The target is a Tram-like protein from an unclassified Campylobacter.

Target sequence: MNTLNKGINMLNFTNMNYIDLKAFTKKKTIFCALNSNAFCMSYEGKNRFLQKDGLALLSLQEELYKTFNLKQKLRYFFIKNALCSKAKTILEEKGFICSYVI

Starting nanobody, numbered sequentially along its chain: QVQLVESGGGSVQAGGSLRLSCAASGNISSLYAMGWFRQGPGKEREGVASIETGDGSTYYTDSVKGRFTISQDNAKNTIYLQMNSLKPEDTAMYFCAGMRPPSGSGRSGLPQFYWGRGTQVTVSS

Predicted complex (target, then binder):
């Protein structure tokens, strides 16, 4: 049917600034950028993104919020398809808007 | 290689209306969304309205809700911004923008923008 990318509002993504994640994770497939409106993370790995990866992402997001005193309420997760349904569920339950790239 | 060309700007009195157009050309199949941004004197560029090119979902910044309407004509690869009940604070350079899907090249999978040159809107009191 359709896998809706609800809430992908282009207005929220201008002037994004990348965060250097070297001090927070050894993973080279995870990226983070933000602006005053939105906090965005992406996964660019080839492997399917599993529930355990979703839990690790949430832990990383919490650490970044504490370290940098972040306040953005809009949180996005961008992934090239292969997001397992359990991972999607836990991210969405914590307020992430998940978007598939083609 | 996407080119965006705005038109329809000008000067109007408060309470008036204008309609902006933005024609897209080039590799437009890569665009996920198109929208309008504006930059007033001494201010940072801010979002105004956007539309998802696939399903037509629309979004507006709070200050323009009920007054501005974004729309698209897919046959012409063009978006429009109907601006009604204009106020002096709407005075700005208005930019058309296109957003392509995140990818692994360049910006590490985060959204990328294409920008038009802008069209001036001036609203006198």
């Amino acid at each position: 049917m359709n896998t809706l990318n609800k809430g992908i509002n282009m207005l929220n993504f201008t002037n994004m600034n990348y965060i250097d994640l070297k001090a927070f994770t050894k993973k080279k497939t995870i990226f983070c950028a933000l602006n005053s409106n939105a906090f965005c993370m992406s996964y660019e790995g080839k492997n399917r993104f599993l529930q355990k990866d979703g839990l690790a992402l949430l832990s990383l997001q919490e650490e970044l919020y504490k370290t940098f005193n972040l306040k953005q309420k809009l949180r996005y997760f961008f992934i090239k398809n292969a997001l397992c349904s359990k991972a999607k569920t836990i991210l969405e339950e914590k307020g992430f808007i998940c978007s598939y790239v083609i | 290689q996407v080119q965006l060309v705005e038109s329809g700007g000008g000067s109007v009195q408060a309470g008036g209306s204008l309609r902006l157009s933005c024609a897209a050309s080039g590799n437009i199949s890569s665009l996920y969304a198109m929208g309008w941004f504006r930059q007033g004197p001494g201010k940072e560029r801010e979002g105004v309205a956007s539309i998802e090119t696939g399903d037509g979902s629309t979004y507006y910044t709070d200050s323009v809700k009920g007054r501005f309407t974004i729309s698209q004509d897919n046959a012409k690869n063009t978006i429009y911004l109907q601006m009604n009940s204009l106020k002096p604070e709407d005075t700005a350079m208005y930019f058309c923008a296109g957003m392509r899907p995140p990818s692994g090249s360049g910006r590490s999978g985060l959204p990328q923008f294409y920008w038009g040159r802008g069209t001036q809107v001036t609203v006198s009191s």

All structures and effects on binding here are computed, not measured, and reflect how a structure prediction model judges each interface.

In the nanobody's CDR3, Ala97 grazes target Met10, while Phe113 packs against target Met10, Phe13 and Thr14. What happens with A97L and F113L together?

Prediction: The variant comes out behind the starting design, with no reliable placement on the target. Crowding at 97 or loss of the aromatic ring at 113 could be responsible.

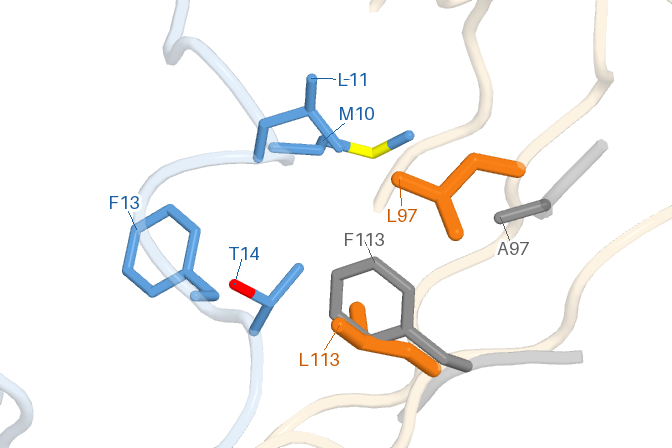
A97L and F113L near target Met10, Leu11, Phe13 and Thr14, with old side chains in gray, new ones in orange and target residues in blue. Each close-up shows one of several predicted models, with close polar atoms joined by dashes; only those that persist from model to model count as bonds in the text.

How does A97M alone fare, lengthening the side chain that grazes target Met10?

Prediction: It also falls behind, and its pose is uncertain. Even flexible methionine may need more room than this position offers.

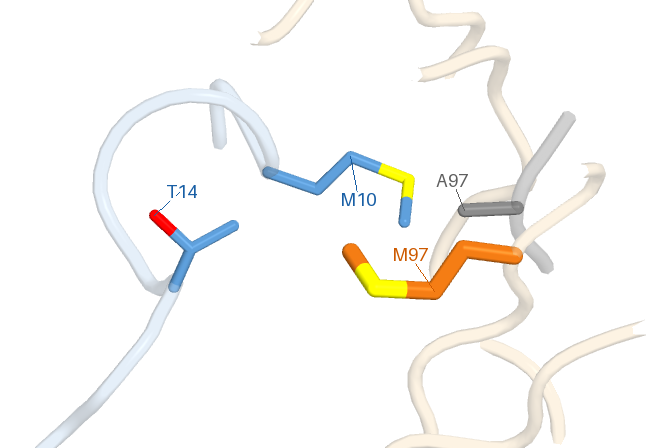
A97M beside target Met10 and Thr14.

Pro101 in CDR3 has no consistent contact with the target. What does P101L do?

Prediction: This variant comes out far ahead and becomes the incumbent. Leu101 packs against target Asn5 and Ile8. Binder Tyr32, Glu52 and Gly104 gain hydrogen bonds to the backbones of target Ile8, Gly7 and Lys80, respectively, although binder Tyr59 leaves Ile8. Leucine probably supplies missing hydrophobic contact, and removing proline may let the loop settle differently.

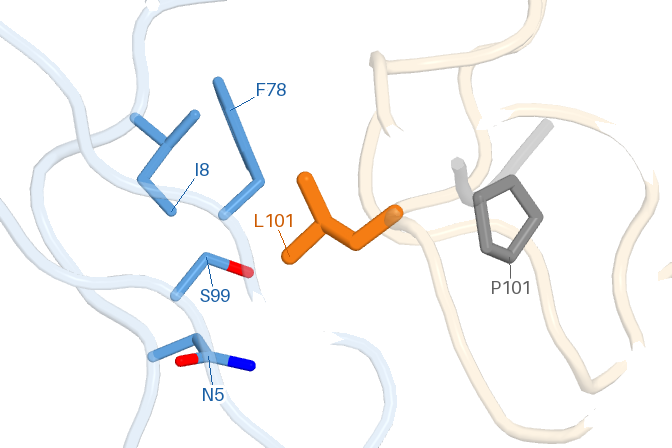
P101L with target Asn5, Ile8, Phe78 and Ser99.

Asp55 in CDR2 brushes target Lys6, and Leu110 in CDR3 rests on target Tyr18 and Phe78. How do D55Q and L110I compare with the incumbent?

Prediction: The pair lands behind. Gln55 makes no lasting contact, Ile110 lies against target Met16, Tyr18 and Ala33, and binder Gly104 loses its bond to target Lys80. Isoleucine's earlier branching may reposition the loop, but the lost charge at 55 could also matter.

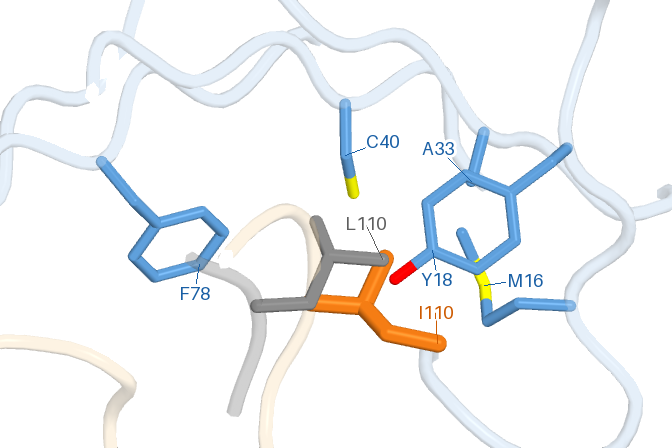
L110I among target Met16, Tyr18, Ala33, Cys40 and Phe78.

In CDR3, Gly98 lightly touches target Met10, and the Gly109 backbone hydrogen-bonds to target Glu44. What follows from G98D and G109S?

Prediction: The variant trails by a wide margin. Ser109 adds a side-chain bond to Glu44 and packs on target Phe78 and Lys80, but binder Tyr32 loses target Ile8. Asp98 still only grazes Met10. A charge near that nonpolar residue, or lost glycine flexibility, may outweigh the gains.

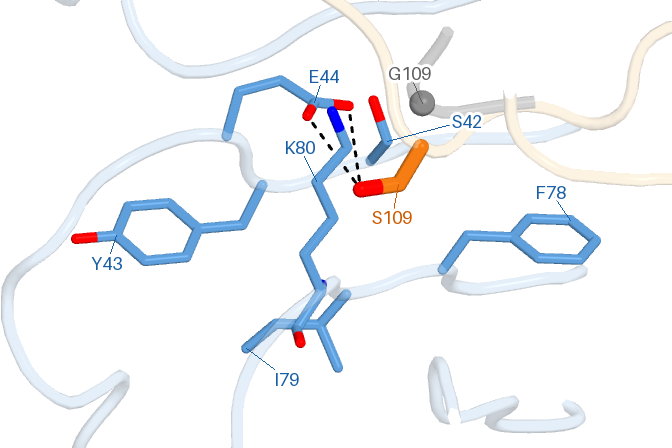
G109S near target Ser42, Glu44, Phe78 and Lys80.

Tyr32 in CDR1 packs on target Asn5 and Ile8 and hydrogen-bonds to their backbones. What is the effect of Y32F?

Prediction: It comes out behind. Phe32 keeps the packing but loses the bonds, and binder Ser50 and Glu52 lose theirs to target Asn9 and Gly7. The hydroxyl seems to help hold this target loop in place.

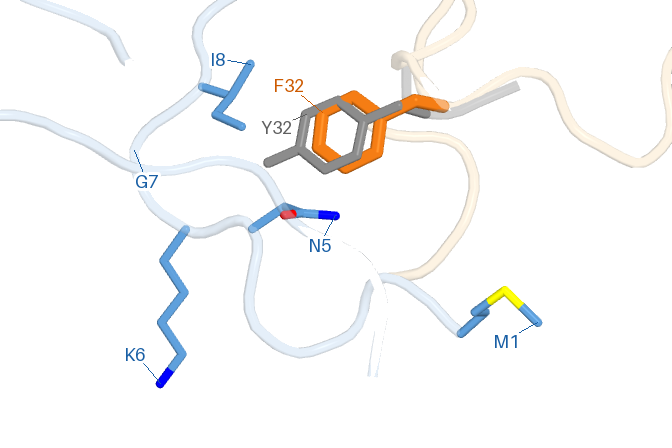
Y32F beside target Asn5, Lys6, Gly7 and Ile8.

Ser50 in CDR2 hydrogen-bonds to target Asn9 and sits against the helical Met10 and Leu11. How does S50N fare?

Prediction: It drops far behind. Asn50 keeps the helix contacts but loses the bond to Asn9, and a new salt bridge between binder Asp55 and target Lys6 does not compensate. The amide is probably too large here.

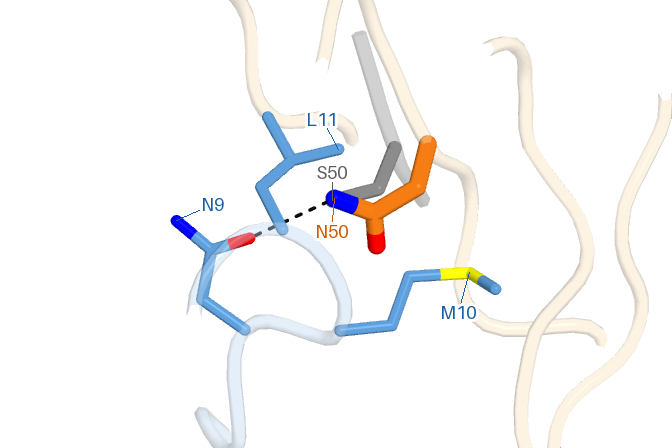
S50N with target Asn9, Met10 and Leu11.

What about A97I, which puts a branched side chain where binder Ala97 skims target Met10?

Prediction: The incumbent stays well ahead. Ile97 packs on Met10, and binder Leu101 reaches target Phe78, so the contacts do not explain the loss. As with leucine and methionine, bulk at the base of CDR3 may be the difficulty.

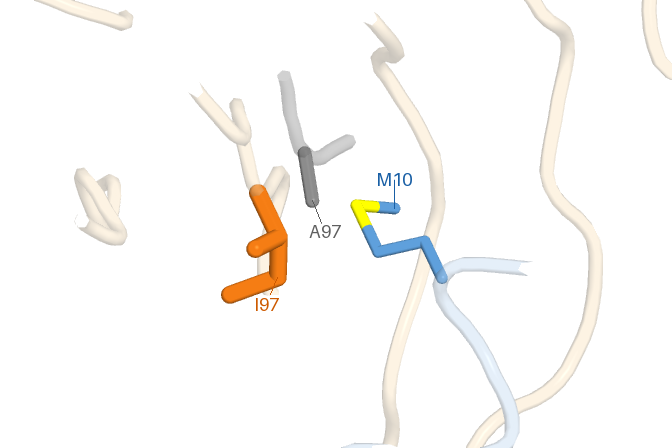
A97I next to target Met10.

Gly104 in CDR3 shares a backbone-to-backbone hydrogen bond with target Lys80. What does G104S do?

Prediction: The two come out about level, and the incumbent is retained. Ser104 keeps the bond, which needs no side chain, so a small addition appears tolerable.

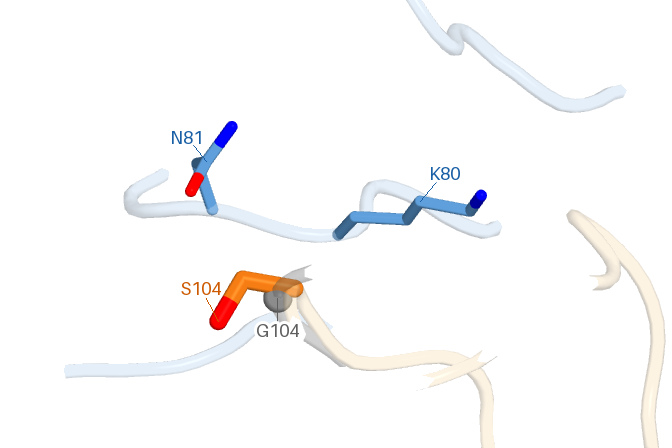
G104S near target Lys80 and Asn81.

Binder Ser50 contacts target Asn9, Met10 and Leu11, while Gly104 bonds to target Lys80. How do S50D and G104F perform together?

Prediction: They finish far behind. The pose shifts, with Asp50 bonding to the Met10 backbone and Phe104 packing on target Tyr43, Glu44, Ile79, Lys80 and Val101. Binder Tyr32 and Glu52 lose their bonds to target Ile8 and Gly7. Either larger side chain could be displacing the nanobody.

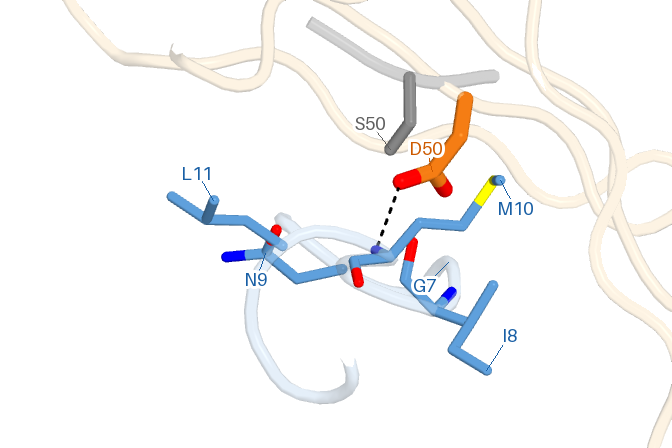
S50D among target Ile8, Asn9, Met10 and Leu11.

In CDR3, Gly109 bonds to target Glu44, and Pro111 lies against target Phe13 and Phe78. What comes of G109P and P111L?

Prediction: This variant is far behind. Leu111 keeps both aromatic partners. Pro109 packs on target Tyr18, Phe31 and Glu44, but its backbone bonds to Ser42 instead, and binder Gly104 releases target Lys80. Adding one proline and removing another probably reshapes the loop.

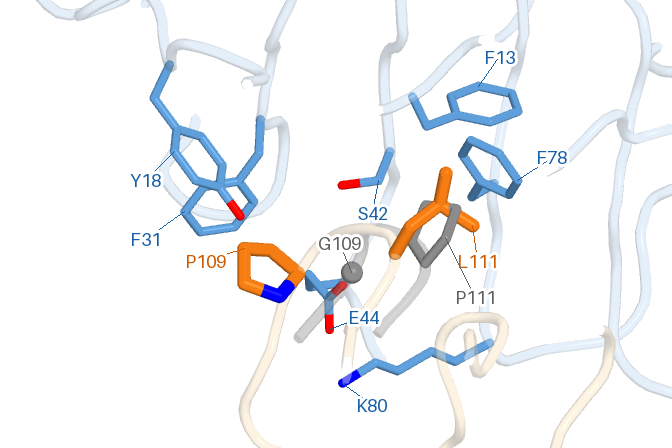
G109P and P111L with target Phe13, Tyr18, Phe31, Ser42, Glu44 and Phe78.

Binder Tyr32 both packs on and bonds to target Asn5 and Ile8. How does Y32L compare?

Prediction: It loses considerable ground. Leu32 packs on target Thr3 and makes a backbone bond to Asn5, while binder Leu101 loses Asn5 and Ile8. Since phenylalanine costs less, the ring probably contributes alongside the hydroxyl.

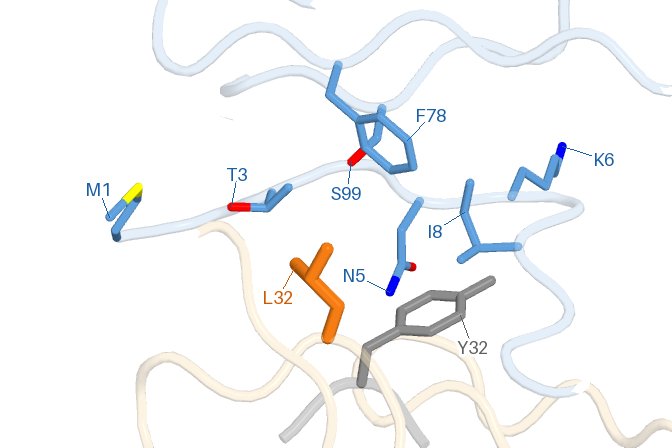
Y32L near target Thr3, Asn5, Lys6 and Ile8.

What if S50L places a hydrophobic side chain where binder Ser50 meets target Asn9, Met10 and Leu11?

Prediction: The variant falls far behind, and no dependable pose emerges. Leucine suits the nonpolar helix residues chemically, but there is apparently too little space.

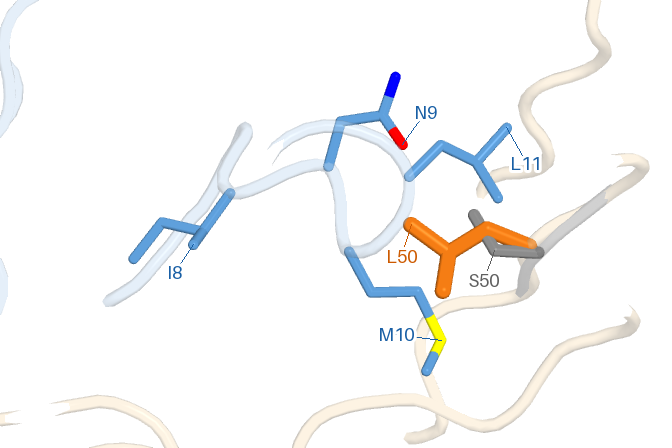
S50L, overlaid on the earlier design's pose, near target Asn9, Met10 and Leu11.

At the same site, S50Y retains a hydroxyl like the one that binder Ser50 offers target Asn9. How does it fare?

Prediction: It too ends far behind, without a trustworthy placement. Polar, charged, aliphatic and aromatic replacements all appear in losing variants, suggesting that size is the constraint.

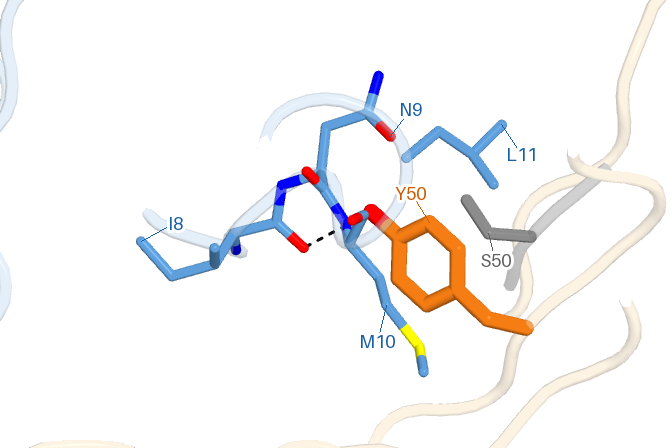
S50Y beside target Ile8, Asn9, Met10 and Leu11.

Ser29 in CDR1 grazes target Met1, and binder Leu101 packs on target Asn5 and Ile8. What do S29V and L101Q do?

Prediction: Together they come out far behind. Val29 has no stable contact, and Gln101 moves to target Val101. Binder Tyr32 and Gly104 lose their bonds to target Ile8 and Lys80. A polar amide may suit 101 poorly, though its effect cannot be separated from that of S29V.

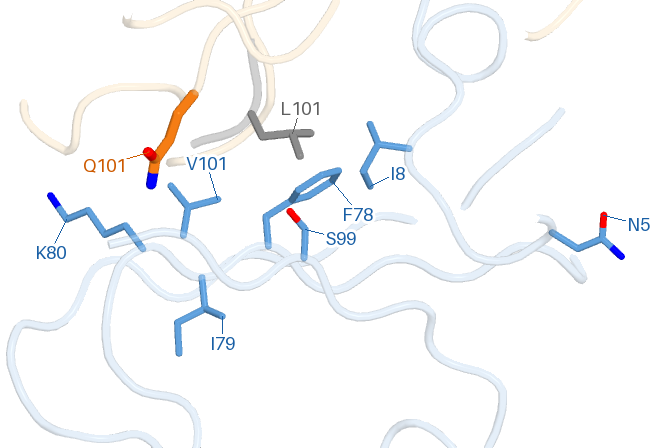
L101Q with target Asn5, Ile8, Phe78, Lys80 and Val101.

In CDR2, Glu52 bonds to the backbone of target Gly7, and Tyr59 packs on target Asn9. What results from E52D and Y59T?

Prediction: The incumbent remains far ahead. Thr59 gains a hydrogen bond to Asn9, but the shorter Asp52 only brushes target Asn5. Binder Leu101 trades target Asn5 and Ile8 for Phe78 and Val101. Shortening both side chains may leave the target's N-terminal loop poorly supported.

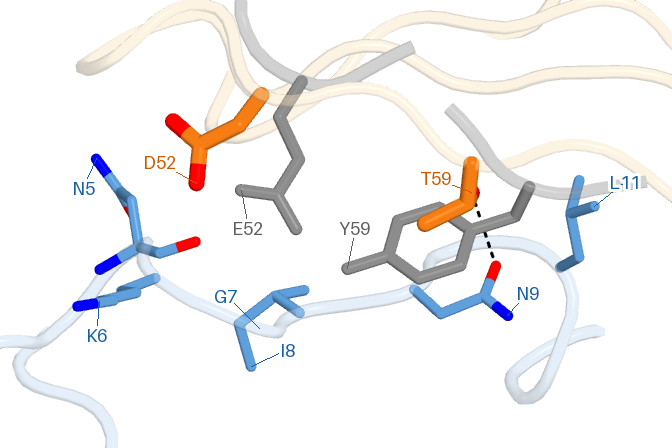
E52D and Y59T near target Asn5, Gly7, Ile8 and Asn9.

Binder Glu52 bonds to target Gly7, while Leu101 rests on target Asn5 and Ile8. How does E52D fare with L101F?

Prediction: The variant comes out ahead, and both mutations pass into the new incumbent. Asp52 has no persistent contact. Phe101 packs on target Phe78 and Val101, and its backbone bonds to target Lys80. Binder Ser103 and Gly104 gain bonds to target Lys80 and Glu44, while Tyr32 loses its bond to target Ile8. The ring may anchor CDR3 on this hydrophobic patch, though neither mutation is tested alone.

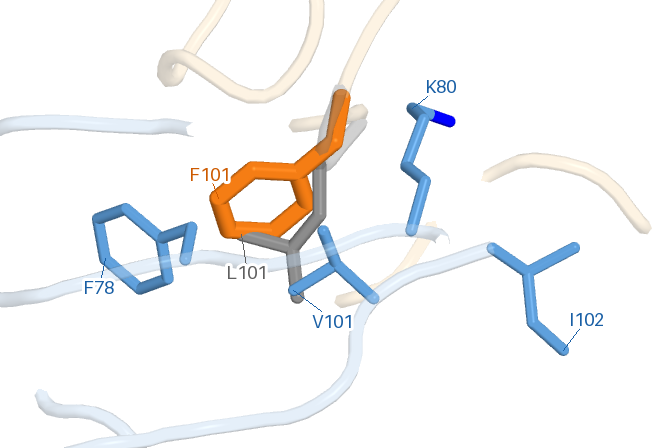
L101F with target Phe78, Lys80, Val101 and Ile102, the old binder overlaid on the new pose.

Ser105 in CDR3 makes only glancing contact with target Phe31. What does S105I do?

Prediction: It comes out far behind the incumbent. Ile105 finds no steady partner, and binder Gly104 loses its bond to target Glu44. A bulky, branched residue may distort the loop without burying itself.

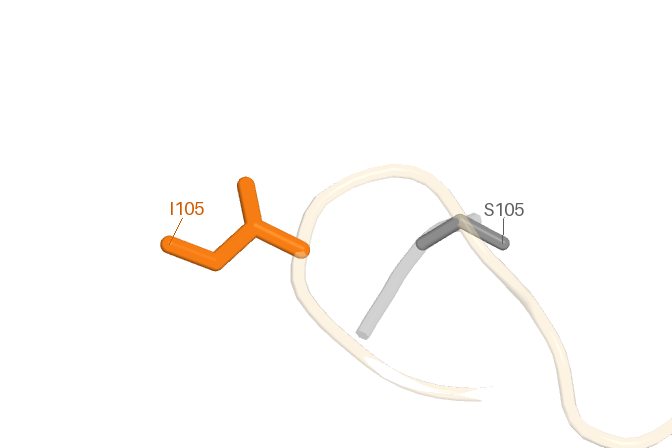
S105I, with no target residue close enough to be drawn.

Gly35 in CDR1 just reaches target Met10. What is the effect of G35V?

Prediction: The variant ends up behind. Val35 barely reaches target Leu11, framework Phe37 loses its packing on Met10 and Leu11, and binder Gly104 loses target Glu44. Valine probably takes up space the helix needs.

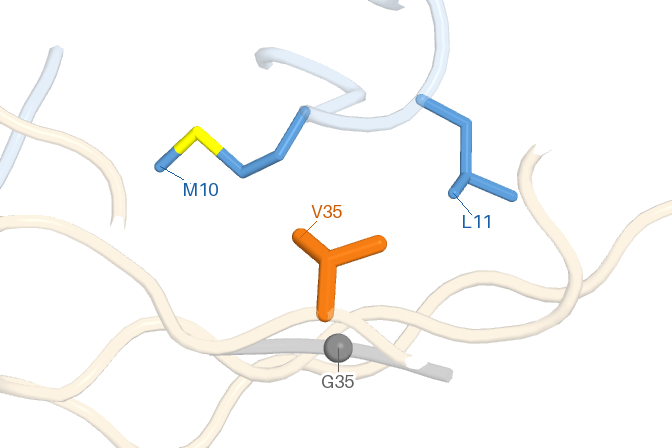
G35V beside target Met10 and Leu11.

The best design overall carries E52D and P101F relative to the start, the latter reached by way of leucine. It comes out far ahead of the starting nanobody in the prediction, with a confidently modelled interface.

Its sequence: QVQLVESGGGSVQAGGSLRLSCAASGNISSLYAMGWFRQGPGKEREGVASIDTGDGSTYYTDSVKGRFTISQDNAKNTIYLQMNSLKPEDTAMYFCAGMRFPSGSGRSGLPQFYWGRGTQVTVSS

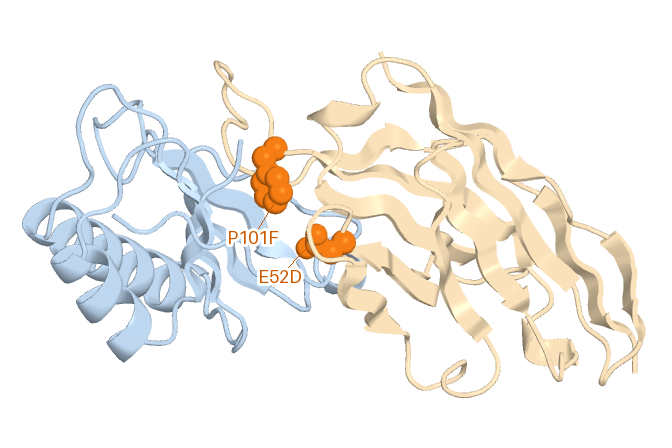
The final complex, with the target in pale blue, the binder in pale orange and side chains that differ from the start as orange spheres.

The predictions favor a binder that cradles the target's Met10 and Leu11 and nearby Phe13 and Thr14, using nonpolar Ala33, Phe37, Met99 and Phe113, with Tyr59 covering target Ile8 and Asn9. Binder positions 35, 50 and 97 do best left small, as glycine, serine and alanine. Tyrosine is preferred at 32, although that comparison precedes its move to target Val101.

In CDR3, they favor a large hydrophobic residue at 101, with phenylalanine against target Phe78 and Val101 in the best design. Binder Leu110 covers target Tyr18 and the strands around Ala33 and Cys40, and Pro111 meets target Phe13 and Phe78. Small binder residues at 103, 104 and 108 supply hydrogen bonds to target Lys80, Glu44 and Ser42. The predictions argue against crowding the helix or adding bulk at 105 and, less certainly because those mutations come in pairs, against glutamine at 101 or replacing Gly109.